We began with a nanobody modelled against a winged helix-turn-helix domain-containing protein from Serratia.

Here is the target: MMTDSREEKLYGFIINGNVQLDIANRRLSRFYSPTEKSALFAYVMLNKTMLQLLIYLLENACRNEISSKEDILRHLWDEQEDFSSNQRLWQVMKELKLKLKAIELPSDFIVSIKGKGYSVKEYSIVALFYK

And here is the starting binder: EVQLVESGGGLVQAGGSLRLSCAASGFTSGPLVTYWYRQAPGKEREWVAAIFVLGGTFYADSVKGRFTISRDNSKNTVYLQMNSLKPEDTAVYYCNVVVPAGPQKVENYWGQGTQVTVSS

Folding the sequences together gives this model.
């Protein structure tokens, strides 16, 4: 459980120790070890919808849960699955994946699981909360 | 007006401790990462430690276990606690702050440096 029934405020995630999602700033950042490369840092910005999709996927991944398409559509837009909502989700997912690639997360960071939905590949994911 | 001011350097005997500060002002955006670097006379500048915007920390092998980087966001200040100092740690220490400068672009700012001298 990423949160209990108390009013904890999620403010970010750390992925594999070297990628940080900053929720307030809608920013994904990747740190490179200076001993490895001259390019020490990269970041991308997410719009509100991409951010909310990524948060949902990461929260479910922290609970070892698959994110069904139906639940994603309800969470993001309070919509049922139909042609229009499926196309909208597909487009947002495509755009999110391009942002992830720009900070060099693997193309299979978000995986489609046939008949079930989407999951995040087994990476170290740490949710960050204020008290 | 963007400013970075390092402080806390000085002369200390081997085995001693110092705490360096890097105080930042004038930034319109919070830093993405802050680094400490050092440069000894006649040598190339070398990376020492890093602190990422949400708190992840990283260290060069030569200082791991002896130095600790930290941040106080209320003061916009990054610290380097240096323990068990050796004469080999003698250098000018610089902070380097990386901030957003547009879509997928960054700017780097450097302080003027603070001298650390460790006597045997």
């Amino acid at each position: 459980m990423m949160t209990d029934s108390r009013e904890e405020k999620l403010y970010g995630f750390i992925i594999n120790g070297n990628v940080q999602l900053d929720i307030a700033n809608r920013r994904l950042s990747r740190f490179y070890s200076p001993t490895e490369k001259s390019a020490l840092f990269a970041y991308v910005m997410l719009n509100k919808t991409m951010l909310q999709l990524l948060i949902y996927l990461l929260e479910n991944a922290c609970r070892n849960e698959i994110s069904s398409k139906e639940d994603i559509l309800r969470h993001l837009w309070d919509e049922q699955e139909d042609f229009s909502s499926n196309q909208r989700l597909w487009q947002v997912m495509k755009e999110l994946k391009l942002k992830l690639k720009a900070i060099e997360l693997p193309s299979d960071f978000i995986v489609s699981i046939k008949g079930k939905g989407y999951s995040v590949k087994e990476y170290s994911i740490v949710a960050l909360f204020y008290k | 007006e963007v400013q970075l001011v390092e402080s806390g350097g000085g002369l200390v005997q081997a085995g001693g401790s110092l705490r360096l500060s890097c105080a930042a002002s004038g930034f319109t955006s919070g830093p993405l990462v802050t680094y400490w670097y050092r440069q000894a006379p006649g040598k190339e500048r070398e990376w020492v430690a890093a602190i990422f915007v949400l708190g992840g920390t990283f260290y060069a092998d030569s200082v791991k276990g002896r130095f600790t980087i930290s941040r106080d966001n209320s003061k916009n200040t990054v610290y380097l606690q240096m323990n068990s100092l050796k004469p080999e740690d003698t250098a000018v220490y610089y902070c380097n702050v990386v901030v957003p400068a547009g879509p997928q672009k960054v700017e780097n700012y450097w302080g003027q440096g603070t001298q650390v001298t460790v006597s045997s």

Residues are numbered sequentially along each chain, without an antibody numbering scheme. Every structure and outcome you will see was computed, and none was measured.

The nanobody sat across neighbouring patches of the target. Its CDR1 and CDR2 gathered around the target's F31 and F41, while L54 in CDR2 reached the target's Y11, Q20, D22 and L128. CDR3 lay along the target's Y43 and V44, with backbone hydrogen bonds to Y43. Each variant was compared with the best design so far, which I will call the reference.

## A50G/G55P

In CDR2, A50 rested against the target's F31, and G55 only grazed its Q20. Substituting both was predicted to be harmful, and the binder could no longer be placed reliably. Glycine may have given up a useful methyl group, or proline may have strained the loop.

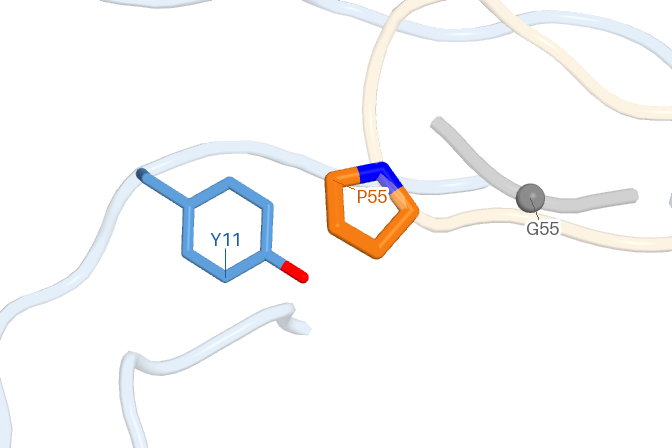
G55P is shown with target Y11, with the old side chain gray, the new one orange and the target blue. In every panel, a dashed line is a polar contact in that particular model; the text goes by what most predictions agree on, which may be fewer bonds.

## L32R/L54Y

L32 in CDR1 touched the target's R27, F41 and Y43, while L54 occupied the patch around the target's Y11. Computed binding went down sharply, leaving no trustworthy pose. Arginine could have been repelled by the target's R27, and tyrosine may have fitted poorly.

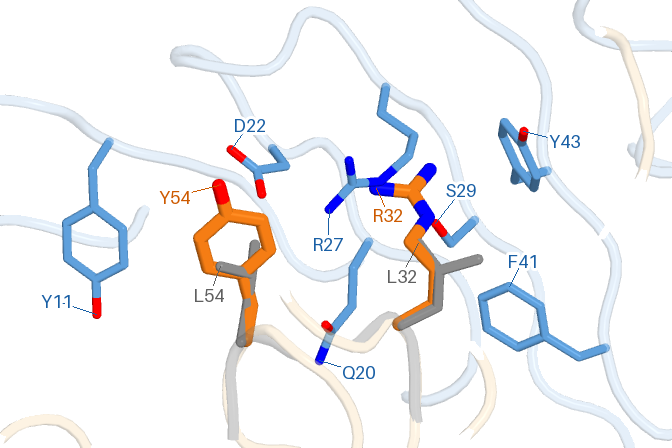
L32R/L54Y is laid onto the earlier design's pose, with target Y11, Q20, D22, R27, F41 and Y43.

## L32E/F58T

This variant changed the same CDR1 leucine along with CDR2's F58, which leaned on the target's F31. It underperformed in silico, and its placement was uncertain. Both substitutions removed hydrophobic surface beside target rings, which may have outweighed any attraction between glutamate and the target's R27.

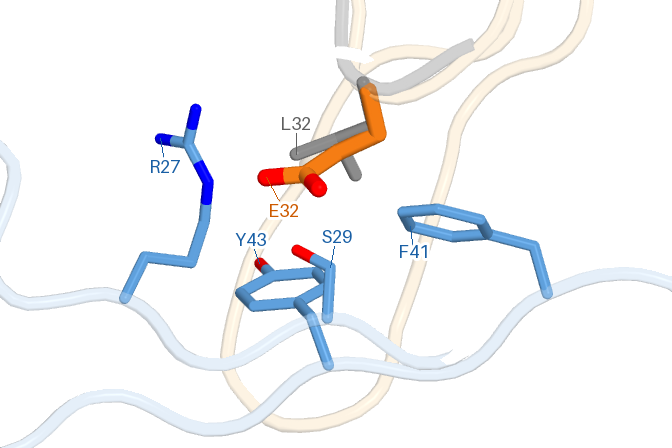
L32E is overlaid on the earlier design's pose, with target R27, S29, F41 and Y43.

## F58N/Q104W

Here F58, beside the target's F31, changed together with Q104 in CDR3, which touched the target's V44. Predicted binding was reduced. With no dependable pose, I can only suggest that losing a ring at one site or adding bulk at the other was costly.

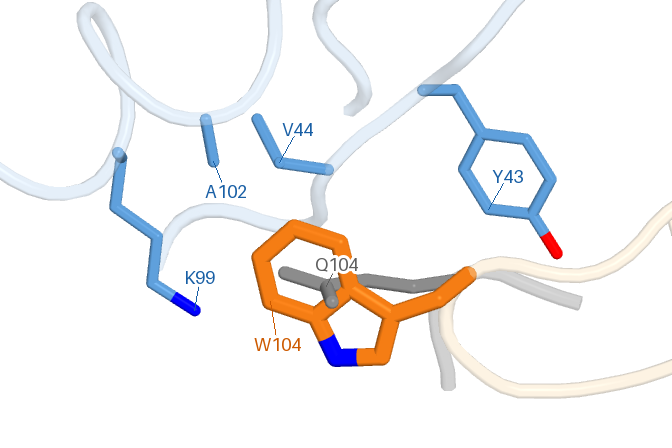
Q104W appears with target Y43, V44, K99 and A102.

## L54R/P100Y

The binder's L54 lay against the target's Y11 and L128, and P100 in CDR3 met its Y43. The pair was expected to hurt badly, and no clear arrangement emerged. A charge may have been unwelcome in that partly hydrophobic patch, or losing proline may have loosened CDR3.

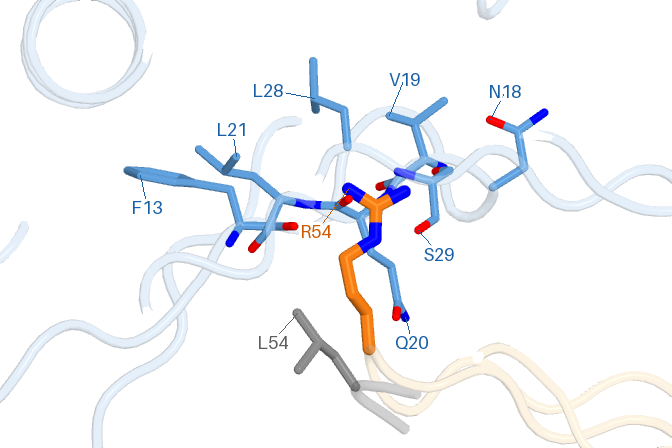
L54R is laid onto the earlier design's pose, with target F13, N18, Q20 and L21.

## Y35I/F52Y

Y35 in CDR1 and F52 in CDR2 both contacted the target's F31, and F52 also reached its Q20, R30 and F41. Computed binding went down, and the new contacts could not be trusted. Isoleucine removed a ring and tyrosine added a hydroxyl, either of which might have disturbed this aromatic cluster.

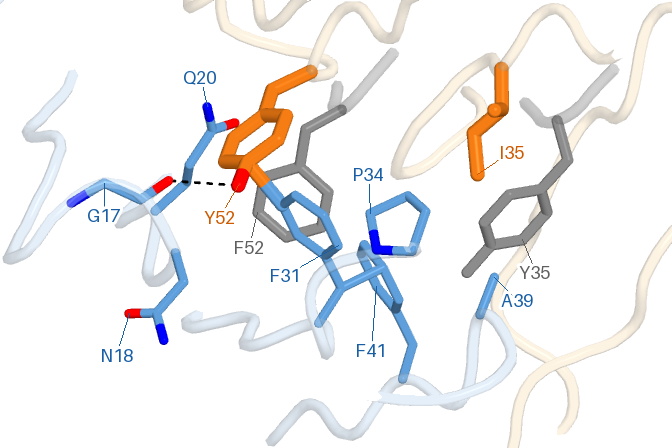
Y35I/F52Y is shown with target N18, Q20, F31, A39 and F41.

## G56V/F58K

In CDR2, G56 brushed the target's Q20, and F58 lay on its F31. Predicted binding was essentially unchanged, so the reference stayed. V56 reached the target's I14 and K58 still touched F31, but the binder's Y35 and A50 lost contact with that ring. The gains and losses may have cancelled.

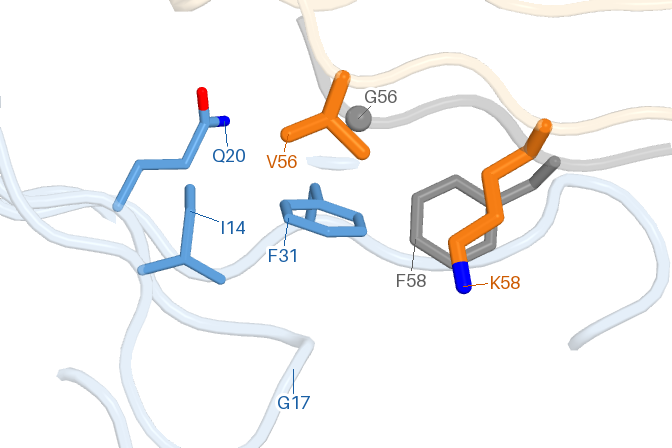
G56V/F58K is shown with target I14, G17, Q20 and F31.

## L54Y/Q104W

The binder's L54, by the target's Y11, now changed together with Q104, by the target's V44. This variant underperformed severely in silico and gave no reliable pose. Q104W had cost less alongside F58N, which cast suspicion on L54Y without isolating it.

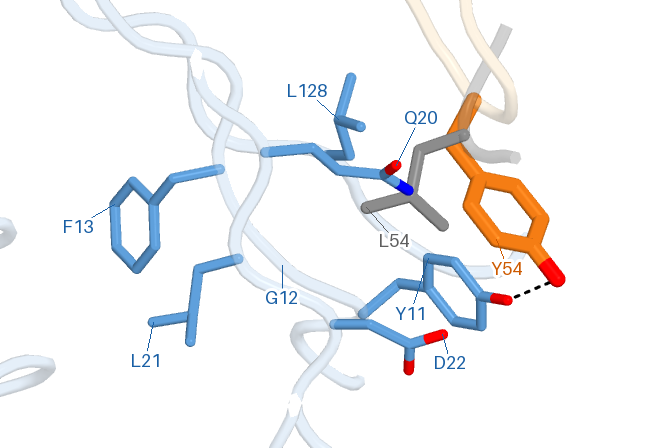
L54Y appears with target Y11, Q20, D22 and L128.

## L32I/F52Y

The binder's L32 and F52 shared a contact with the target's F41. These conservative substitutions were predicted to be harmful, and the binding geometry was left unresolved. Isoleucine branches closer to the backbone and tyrosine is more polar, so either could have spoiled a close fit.

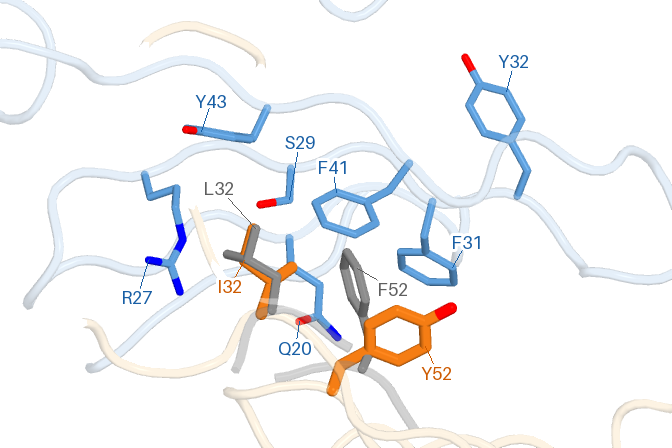
L32I/F52Y is shown with target Q20, R27, F31, F41 and Y43.

## F52Y/L54Y

Both of these CDR2 residues touched the target's Q20. With two tyrosines, predicted binding was greatly reduced, and no convincing complex formed. A buried hydroxyl is costly unless it finds a hydrogen-bond partner, which might explain why every variant carrying either tyrosine had fallen behind.

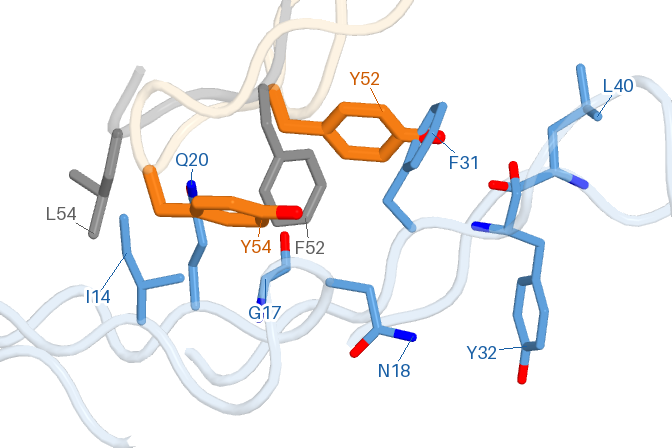
F52Y/L54Y is overlaid on the earlier design's pose, with target I14, N18, Q20 and F31.

## F52L/K105R

The binder's F52 sat among the target's Q20, R30, F31 and F41, while K105 in CDR3 made a backbone hydrogen bond to its Y43. This variant outperformed the start in silico and became the reference. L52 kept those neighbours except R30, and R105 kept the hydrogen bond. Leucine may have fitted more comfortably, but the contacts did not explain the gain.

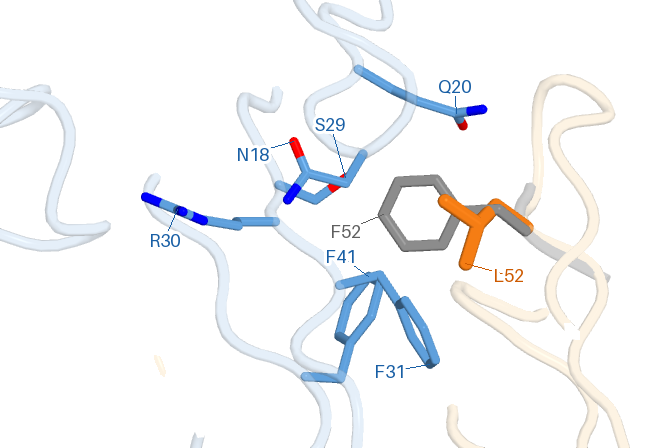
F52L appears with target Q20, R30, F31 and F41.

## Y35N/L52N

In the new reference, the binder's Y35 touched the target's F31 and L40, and L52 touched its Q20, F31 and F41. Computed binding went down steeply, and the pose became uncertain. Two small polar amides were probably poor cover for this hydrophobic surface.

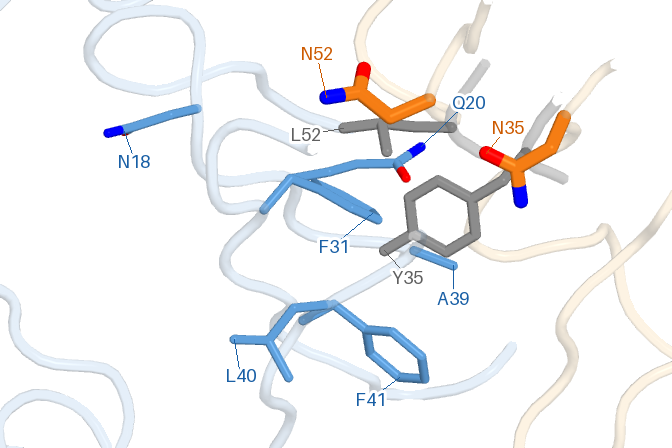
Y35N/L52N is shown with target Q20, F31, L40 and F41.

## V53Y/Q104E

V53 in CDR2 skimmed the target's Q20 and D22, and Q104 rested on its V44. Predicted binding was improved, and both substitutions were carried forward.

Y53 settled against the target's D22. E104 kept the V44 contact, touched the target's M45 and hydrogen-bonded to its backbone. It also made a backbone hydrogen bond to the target's Y43 and a salt bridge with its K99. Glutamine cannot form that charge pair, making it an attractive explanation, although Y53 may have contributed.

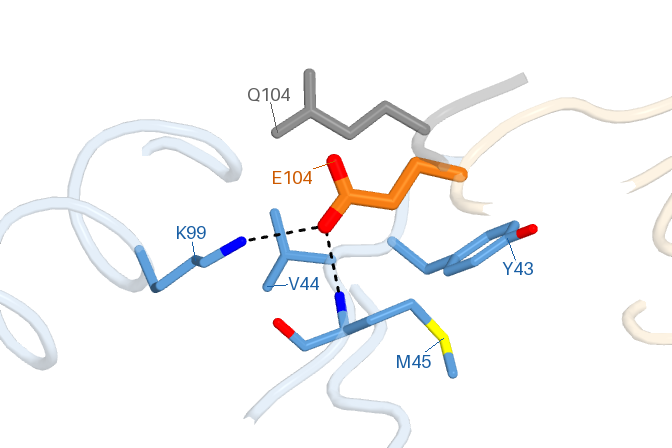
Q104E appears with target Y43, V44, M45 and K99.

## Y35K/F58W

By now the binder's Y35 met the target's F31 and A39, and F58 met its G17, N18 and F31. The pair was predicted to be very harmful. W58 kept the same partners, but K35 touched the target's L40 instead. Framework residues E46 and W47 lost their hold on the target's K37, including a hydrogen bond between backbones. New contacts elsewhere, such as the binder's P100 with the target's Y43, apparently did not compensate.

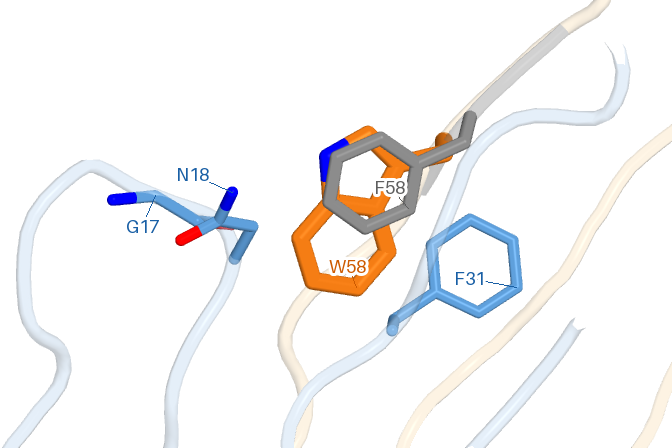
F58W is shown with target G17, N18 and F31.

## V33I/E104R

V33 in CDR1 touched the target's F41, and E104 held the salt bridge to its K99. Computed binding went down a long way, with no credible placement. Arginine would have brought a positive charge toward that lysine, a likely penalty, though the larger isoleucine could also have crowded F41.

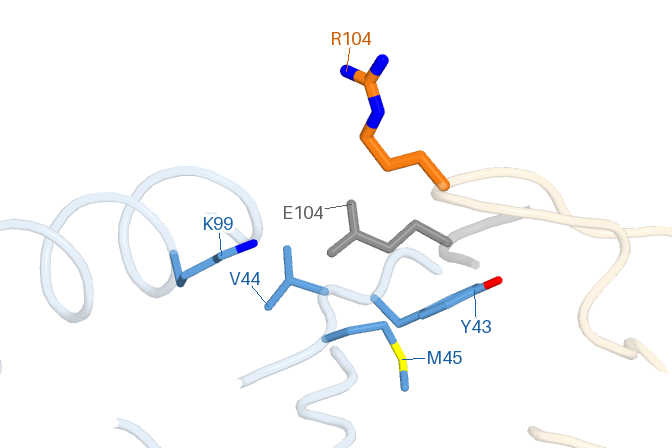
E104R appears with target Y43, V44, M45 and K99.

## G55L/V106I

The binder's G55 scarcely reached the target's Q20, and V106 in CDR3 lay against its Y43. These substitutions were expected to hurt considerably. Yet L55 gained contact with the target's I14 and a backbone hydrogen bond to Q20, and I106 stayed on Y43. Elsewhere, the binder's Y35, E46 and W47 lost the target's A39, K37 and F31, respectively, while W47 picked up its P34. The added bulk may have shifted the whole binder.

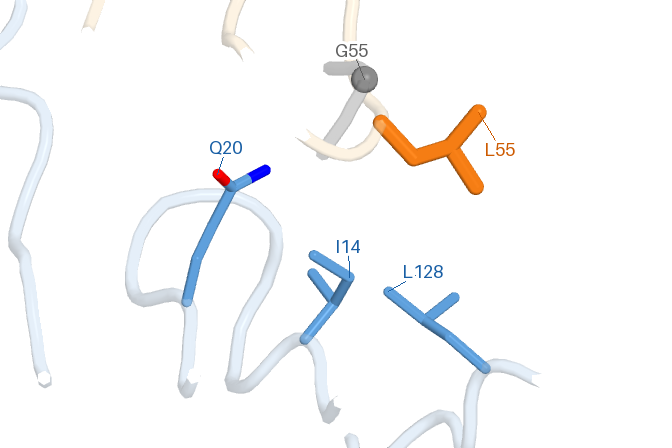
G55L is shown with target I14, Q20 and L128.

## Y35F/L54F

The binder's Y35 contacted the target's F31 and A39, while L54 contacted its Y11, Q20 and L128, with a backbone hydrogen bond to Q20. Computed binding went up, and this variant became the reference.

Both phenylalanines preserved those interactions, and F54 also reached the target's G12, I14, L21 and D22. Its ring probably filled the patch more completely. That suggested the earlier trouble with L54Y lay in the hydroxyl, although the accompanying substitutions and the reference differed, and Y35F may share the credit here.

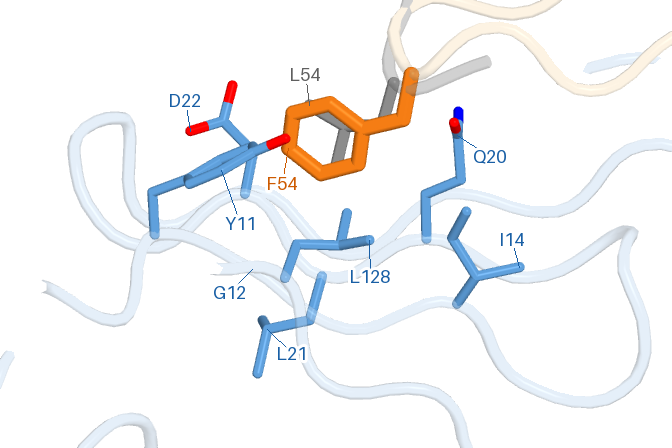
L54F appears with target Y11, G12, I14, Q20, L21, D22 and L128.

## What this target wants

The best design carried Y35F/F52L/V53Y/L54F/Q104E/K105R. It far outperformed the start in silico, with a confidently predicted interface.

Here is its sequence: EVQLVESGGGLVQAGGSLRLSCAASGFTSGPLVTFWYRQAPGKEREWVAAILYFGGTFYADSVKGRFTISRDNSKNTVYLQMNSLKPEDTAVYYCNVVVPAGPERVENYWGQGTQVTVSS

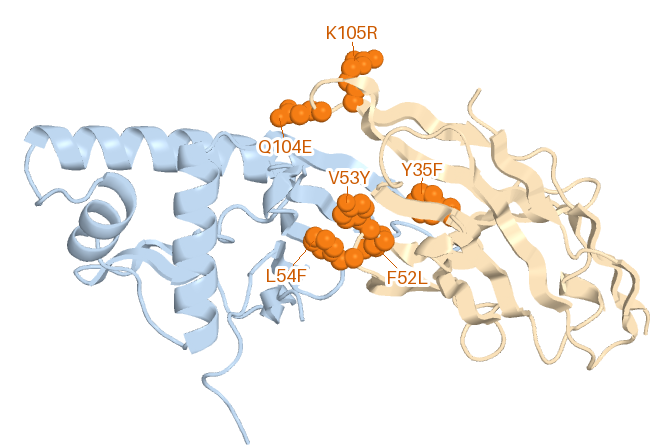
The whole final complex is shown with the target pale blue, the binder pale orange and side chains that differ from the start as orange spheres.

So what should you take away? Because substitutions came in pairs, each preference is an inference. The predictions favored nonpolar cover around the target's F31 and F41: phenylalanine at binder position 35 and leucine at 52, supported by L32, V33, W47, A50 and F58. Position 58 seemed more forgiving, since one variant tolerated lysine there. At binder position 54, they favored a ring without a hydroxyl for the patch around the target's Y11 and L128. The role of the binder's Y53 was less clear, as it was not among the final contacts.

In CDR3, the predictions favored glutamate at 104 facing the target's K99, with V106 and the loop's backbone engaging the target's Y43. They also favored keeping framework E46 and W47 against the target's K37. One possible liability remained, the binder's D61 near the like-charged target E36.

The binder changes to avoid, on these predictions, were charge at 32, loss of the ring at 35, tyrosine or asparagine at 52, tyrosine or arginine at 54, proline or leucine at 55, and arginine or tryptophan at 104. Extra local contacts brought no predicted benefit when the binder's grip around the target's F31 loosened.